Engineer: The surface this minibinder covers is an extended strand near the N-terminus of its target, a bacterial peptide deformylase, where hydrophobic side chains lie among positively charged ones.

The target sequence is: MKFEIRISMQRRELVIRNVMLKIIKYPDDFLRKKSEEVKDFKDPQIAKLVSDMLKTMEAEKGIGLAAPQVNSSLRICVVRVDNTAHILINPKIKSFSRKKEVFEEGCLSFPGKFFPVERPVKVKIKAKDLDGRKIKIKAEGLLARVLQHEIDHLDGVLIIDRIVK

The starting binder, 82 residues long, is: MSEKEKVLKAAREIMEDVLDLKDELKKQGMSKNEVIAVLVFKEDEDGNEYEAEADIVIDEPVRIRLRDENGNEYEFSEDELQ

Predicted starting complex, target first:
């Protein structure tokens, strides 16, 4: 919804800079809920949610965001790596590499905290785009790690569940 | 009026404007799930300029971060400016 705001002209100006979604922080139980698949891609609320998620991710200087983090139960996540945005609806990991790597992961739902997390270095993912078209992503490195992180959110799995001892 | 008194007066006026905006946003159907970032520019009667930032969330009191023209920074909550 677009807000209409009038600003007093005499010696002051009030400007809405951003409209963002509130990010749910651990230990809120909503982060543990499993997401529901999107079925109606013609629902304009899907595109609106994705647009709002992208704006929120950028404003918070994140590289990934999952819908549960913004109080939505839909199976949607967004990722931006190397200036490329990925919008994934109903994503599913098809395969993982045997080779794994440990990296310090942060999360917008755990502000200021980083944890060592071990993940496969490559993944193959199936998803749908905003038009409901099938997409396939063969990812490695940072992109593979971020995609796995965001898909975990859709299953109620958090980085604290995967901390390496 | 001292510099601190001028800053407090500006902060109160800015807070009033932000709270009025918050009320209007609620009337226009702002969701509890939204954060609205606002910038406020203000000039007082003496020509001093202030810039303030606030994040509006329906269920949270407003806090403003104010900077005067000399670069001094201040933070005020609703309670502090009554």

How do they fit together?

Analyst: The structures and binding outcomes here are all predictions, with no measurements behind them. The binder's first strand pairs with the target through backbone hydrogen bonds, along the stretch from target R11 to K22. Side chains from that strand and the binder's first helix cover target F3, I5, L14, I16 and V19, while binder D17 and E60 form salt bridges with target R12 and K22, respectively. Each candidate makes one substitution in the baseline, meaning the best design so far, and is compared with it.

Engineer: Is the E34D candidate a stronger or weaker binder than the starting baseline?

Analyst: Far weaker, by prediction. Binder E34, in the first strand, rests against target F3, and with aspartate there is no reliable model of the complex. The charge is unchanged, so the cause may be aspartate's shorter reach or its poorer fit to a strand.

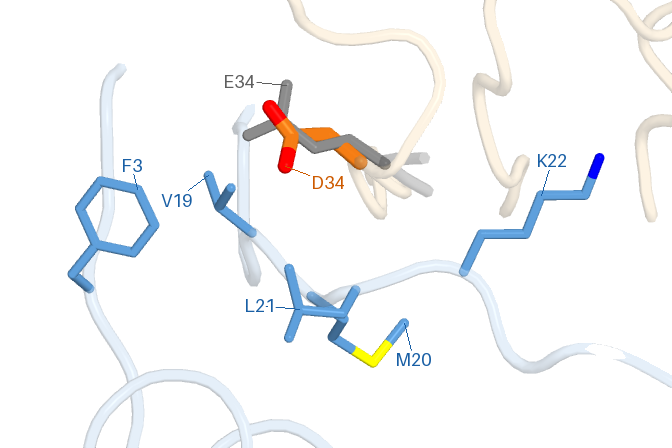
Binder E34D near target F3, V19, M20 and K22, with the old side chain gray, the new one orange and target residues blue. These views use one predicted model apiece and draw its polar contacts as dashes; only those that persist from model to model count as bonds in the text.

Engineer: Does the binder bind the target better with D17Y?

Analyst: No, it is predicted to bind much worse. D17, on the binder's first helix, lies against target R12 and forms a salt bridge with it. Tyrosine is bulkier and cannot supply that negative charge. This is a plausible cause, though the candidate's placement is too uncertain to show its contacts.

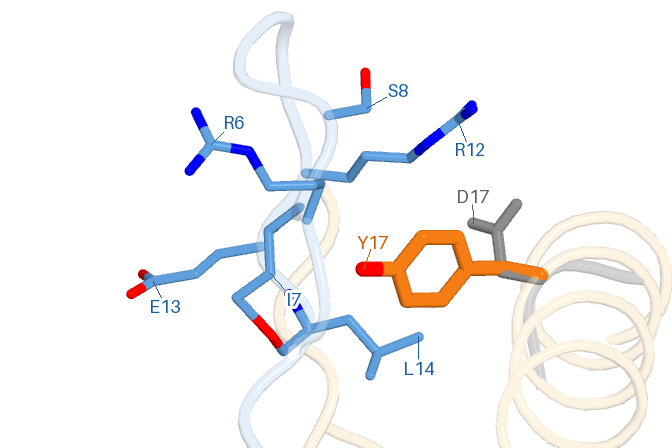
Binder D17Y, laid onto the earlier design's pose, near target R6, I7, S8, R12, E13 and L14.

Engineer: Is it a worse binder after E53K than the baseline is?

Analyst: Yes, predicted binding is far worse. E53, in the binder's second strand, only grazes target R17, and the lysine candidate cannot be placed with confidence. So light a contact hardly explains the loss, but reversing the charge near an arginine could turn attraction into repulsion.

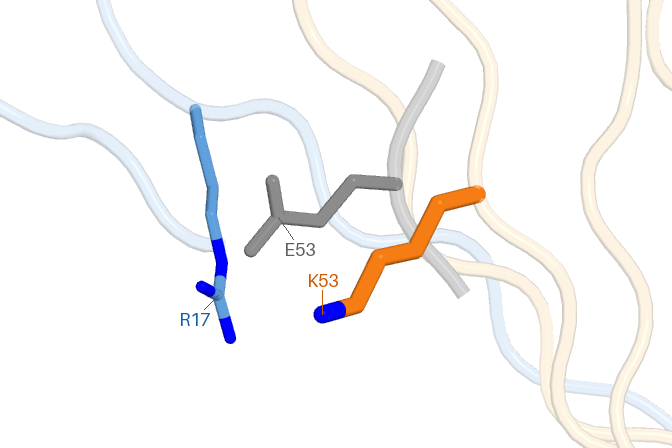
Binder E53K beside target R17.

Engineer: How does E34M look for binding?

Analyst: Unremarkable, with predicted binding about unchanged. Methionine keeps the contact with target F3 and adds target M1, but binder L25 loses target I5 and binder Q28 loses target F3. The gains and losses may cancel. Position 34 apparently does not need a charge, and the baseline keeps its glutamate.

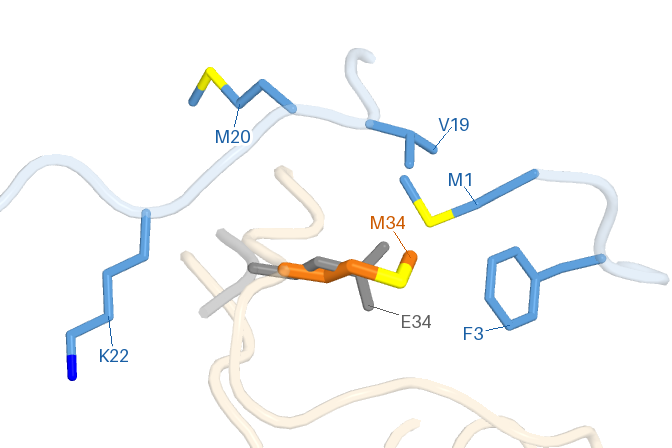
Binder E34M among target M1, F3, V19, M20 and K22.

Engineer: Is the binder improved by V40R?

Analyst: It appears not; computed binding worsens sharply. V40, in the binder's first strand, sits against target L14, and the arginine candidate has no dependable bound arrangement. A compact, strand-favoring side chain probably suits that leucine better than a long, charged one.

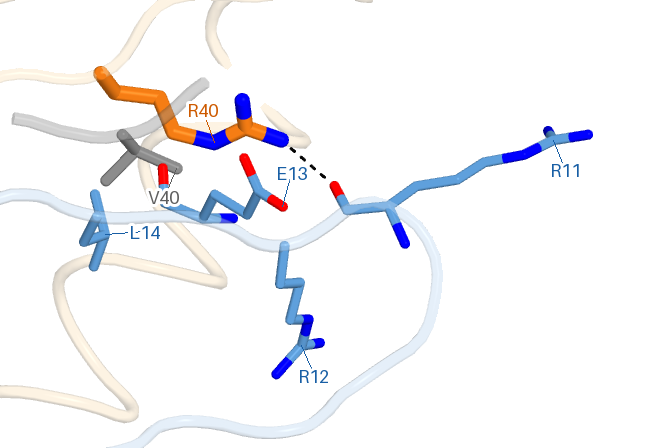
Binder V40R alongside target R11, R12, E13 and L14.

Engineer: Is the K42I candidate stronger or weaker than the baseline?

Analyst: Neither, it is modelled as about on par. Binder K42, late in the first strand, holds its positive charge close to target R12. Isoleucine removes that pairing of like charges and leans on the arginine instead. The repulsion seems to cost little, and the substitution is not kept.

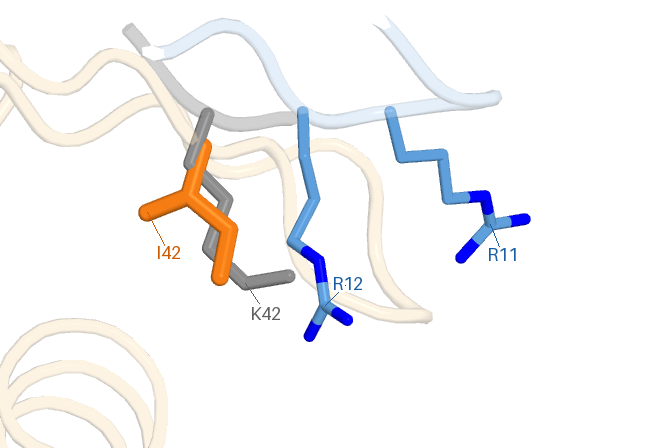
Binder K42I next to target R11 and R12.

Engineer: Does it bind better with A37N?

Analyst: No, the prediction is about the same. Binder A37, midway along the first strand, makes backbone hydrogen bonds with target R17 and N18. Asparagine keeps them, adds a hydrogen bond to R17 and lies against N18. Such polar contacts may only repay the cost of displacing water. Alanine stays.

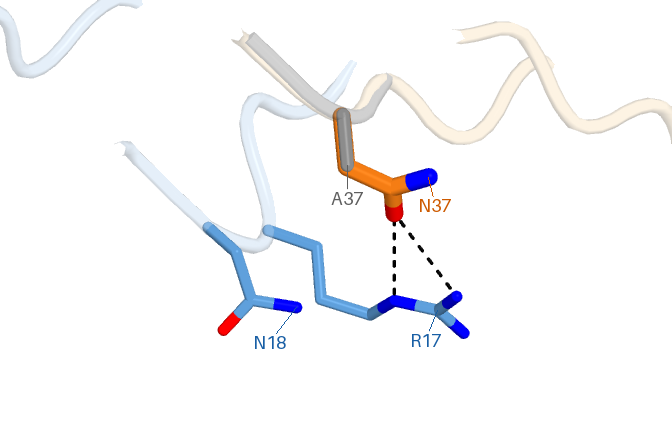
Binder A37N opposite target R17 and N18.

Engineer: Is it a worse binder after A37R?

Analyst: No, it is predicted to bind better. Arginine preserves the backbone pairing, lies across target N18 and M20, and reaches a target helix, where it hydrogen bonds to the backbone of A59 and forms a salt bridge with target E60.

There are costs: binder N33 loses its hydrogen bond to target N71, binder E34 leaves target F3, and binder D55 comes near the like-charged target E60. Arginine's reach and charge, which alanine and asparagine lack, probably outweigh them. A37R joins the baseline.

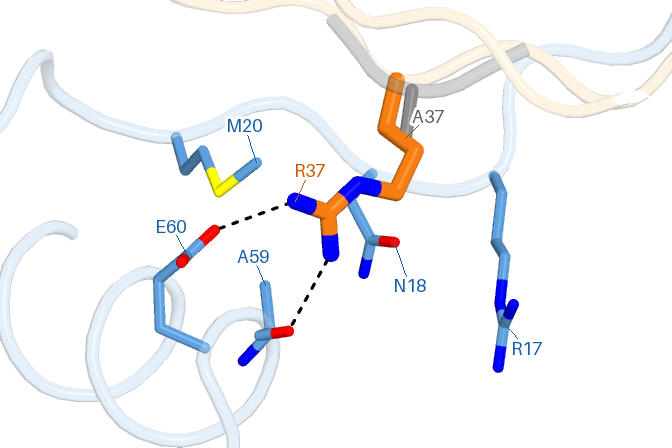
Binder A37R with target R17, N18, M20, A59 and E60.

Engineer: How does L39R look on that baseline?

Analyst: Poor; predicted binding deteriorates. Binder L39, in the first strand, pairs its backbone with target V15 and rests on target R17. Arginine retains those contacts but brings positive charge next to R17, and the salt bridge that binder E53 makes with R17 in this baseline disappears. Repulsion is the likely problem.

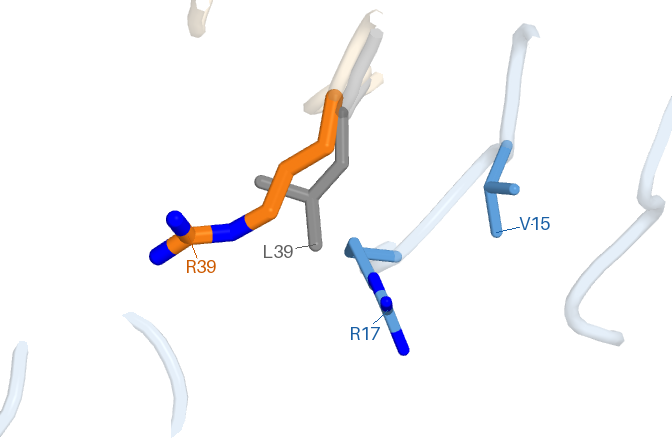
Binder L39R near target V15 and R17.

Engineer: Is the binder improved by N33D?

Analyst: It appears not; modelled binding falls a long way. Binder N33, in the loop before the first strand, has a backbone hydrogen bond with target K22, and aspartate keeps it. Elsewhere, binder K42 is no longer close to target R12, which should do no harm. The contacts do not explain this result.

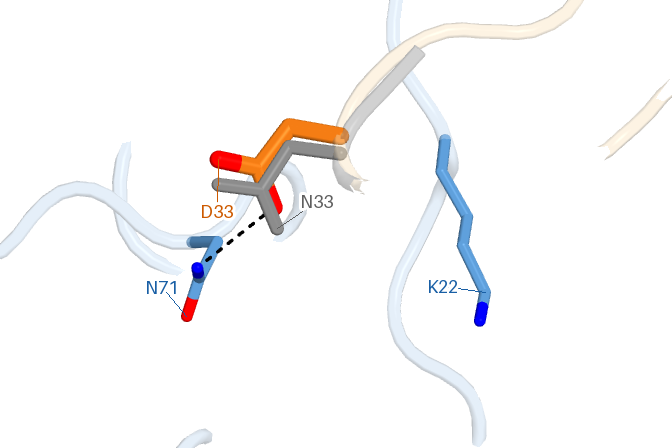
Binder N33D with target K22 and N71.

Engineer: Is the F41R candidate a stronger or weaker binder than the baseline?

Analyst: Stronger, in the prediction. Phenylalanine and arginine both pair this first-strand position with target E13 through the backbone, and the like-charge approach of binder K42 to target R12 goes away. A positive side chain may suit the acidic E13, but no salt bridge appears, so the reason is uncertain. The baseline now carries A37R and F41R.

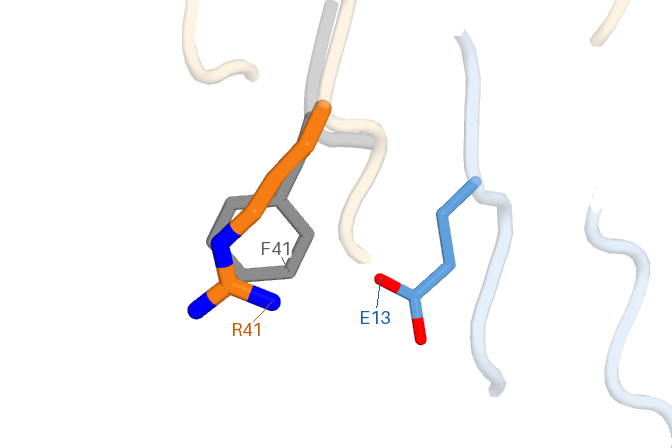
Binder F41R beside target E13.

Engineer: Does this baseline bind better with V40R?

Analyst: No, it is expected to bind worse. Where valine simply contacts target L14, arginine touches target E13 and L14, forms a salt bridge with E13 and hydrogen bonds to the backbone of target R12. However, the backbone bonds from binder R41 to target E13 and from binder E43 to target R11 are lost. The new contacts seem not to compensate for fraying the strand pairing, and valine remains.

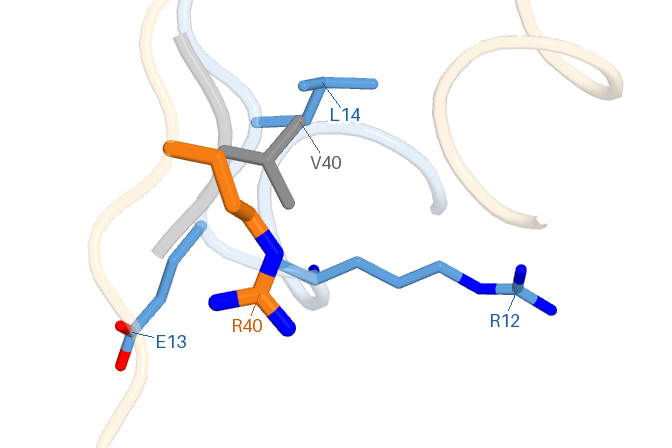
Binder V40R with target R12, E13 and L14.

Engineer: Is it a worse binder after E34Q?

Analyst: No, computed binding is about the same. In this baseline binder E34 rests on target M1, whereas glutamine only brushes target M1, F3, V19, M20 and K22. Together with the methionine and aspartate results, this suggests that length or strand preference matters more here than charge. E34 is retained.

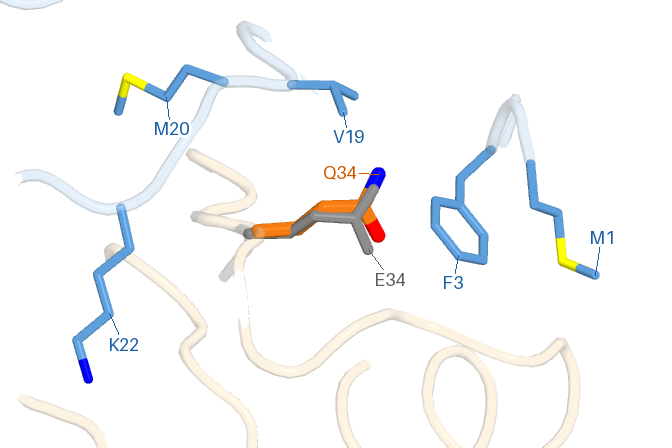
Binder E34Q among target M1, F3, V19, M20 and K22.

Engineer: How does I36W look for binding?

Analyst: Very poor; predicted binding drops steeply. Binder I36 points from the first strand into a hydrophobic cluster of target F3, I16 and V19. Tryptophan yields no trustworthy complex, so I can only infer that its large ring does not fit the space.

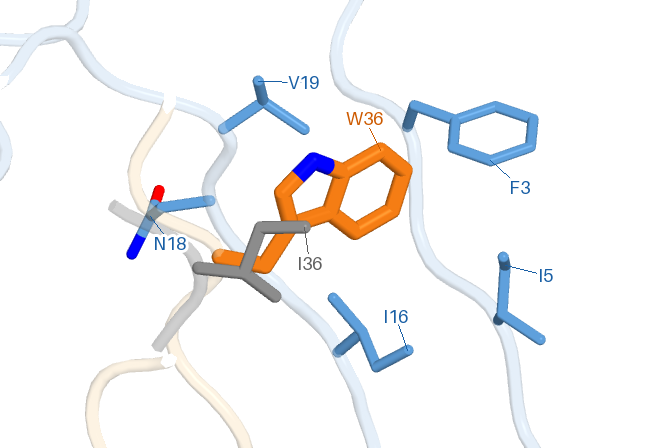
Binder I36W with target F3, I5, I16, N18 and V19.

Engineer: Is the binder improved by L39Y?

Analyst: It appears not; predicted binding hardly changes. Tyrosine keeps the backbone bond to target V15 and lies against target R17, a contact leucine lacks in the current baseline. Meanwhile, binder V38 loses touch with target L14. Position 39 seems to accept neutral bulk more readily than positive charge, and leucine stays.

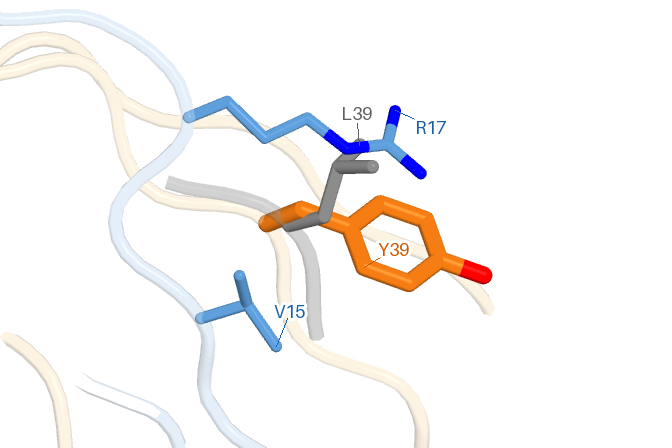
Binder L39Y near target V15 and R17.

Engineer: Is the I36V candidate stronger or weaker than the baseline?

Analyst: Stronger, as modelled. Valine holds on to target I16 and V19 but gives up isoleucine's contact with target F3. Losing a contact does not itself explain a gain. Perhaps the smaller branched side chain lets the strands settle together more easily, which would also fit the tryptophan result. I36V joins A37R and F41R in the baseline.

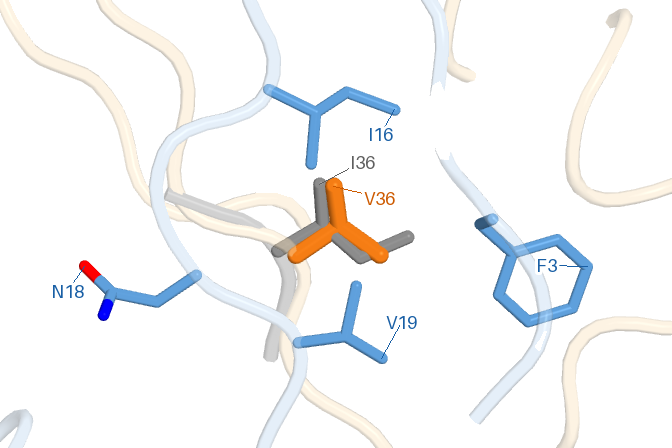
Binder I36V with target F3, I16, N18 and V19.

Engineer: Does the binder bind the target better with R37E?

Analyst: No, far worse by prediction. Glutamate keeps the backbone pairing with target R17 and N18 and still lies across N18 and M20, but it loses the hydrogen bond to target A59 and the salt bridge with target E60. A new salt bridge between binder R41 and target E13 does not rescue it. This supports the idea that R37 helps through its link to the target helix, where a negative charge is probably unwelcome.

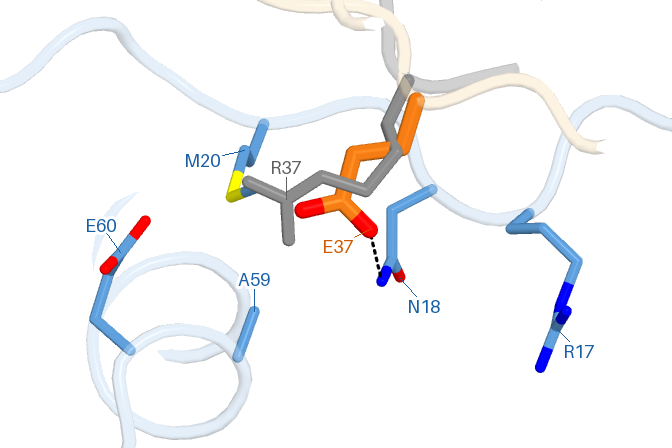
Binder R37E with target R17, N18, M20, A59 and E60.

Engineer: Which design comes out best overall?

Analyst: The one carrying I36V, A37R and F41R. It is predicted to bind far better than the starting design, and its interface is modelled with confidence.

Its sequence is: MSEKEKVLKAAREIMEDVLDLKDELKKQGMSKNEVVRVLVRKEDEDGNEYEAEADIVIDEPVRIRLRDENGNEYEFSEDELQ

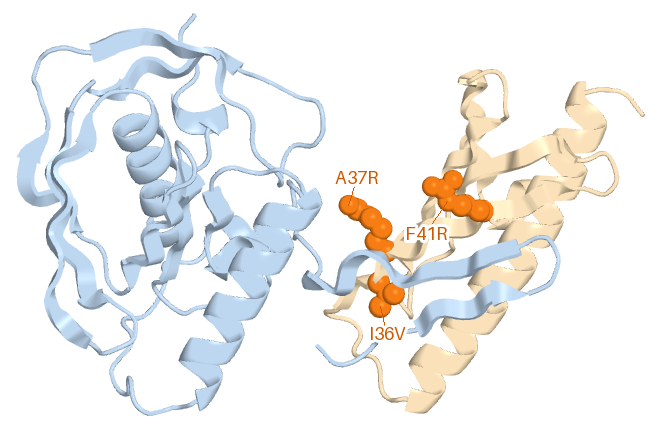
The whole final complex, with the target pale blue, the binder pale orange and the side chains changed by I36V, A37R and F41R as orange spheres.

Engineer: So what does this target want from a binder?

Analyst: The predictions favor intact backbone pairing from binder position 33 to 43, running along target K22 back to R11. Compact hydrophobic side chains suit that strand: binder V35 against target M20 and K22, V36 against target I16 and V19, and V38 and V40 against target L14. Binder L21, L25 and M30 extend the cover over target L14 and F3.

Around that core, they favor charges matched to their neighbors. Arginine at binder position 37 reaches target A59 and E60, and arginine at 41 is preferred to phenylalanine opposite target E13, for less certain reasons. The binder's acidic D17, E53 and E60 meet target R12, R17 and K22, respectively. There is some latitude for methionine or glutamine at binder position 34, tyrosine at 39 and isoleucine at 42.

The predictions disfavor a large ring at binder position 36, a negative charge at 37, arginine at 39 or 40, aspartate at 33 or 34, and trading the acids at 17 and 53 for tyrosine and lysine. Extra contacts alone do not ensure better predicted binding, especially when they come at the expense of the paired backbone.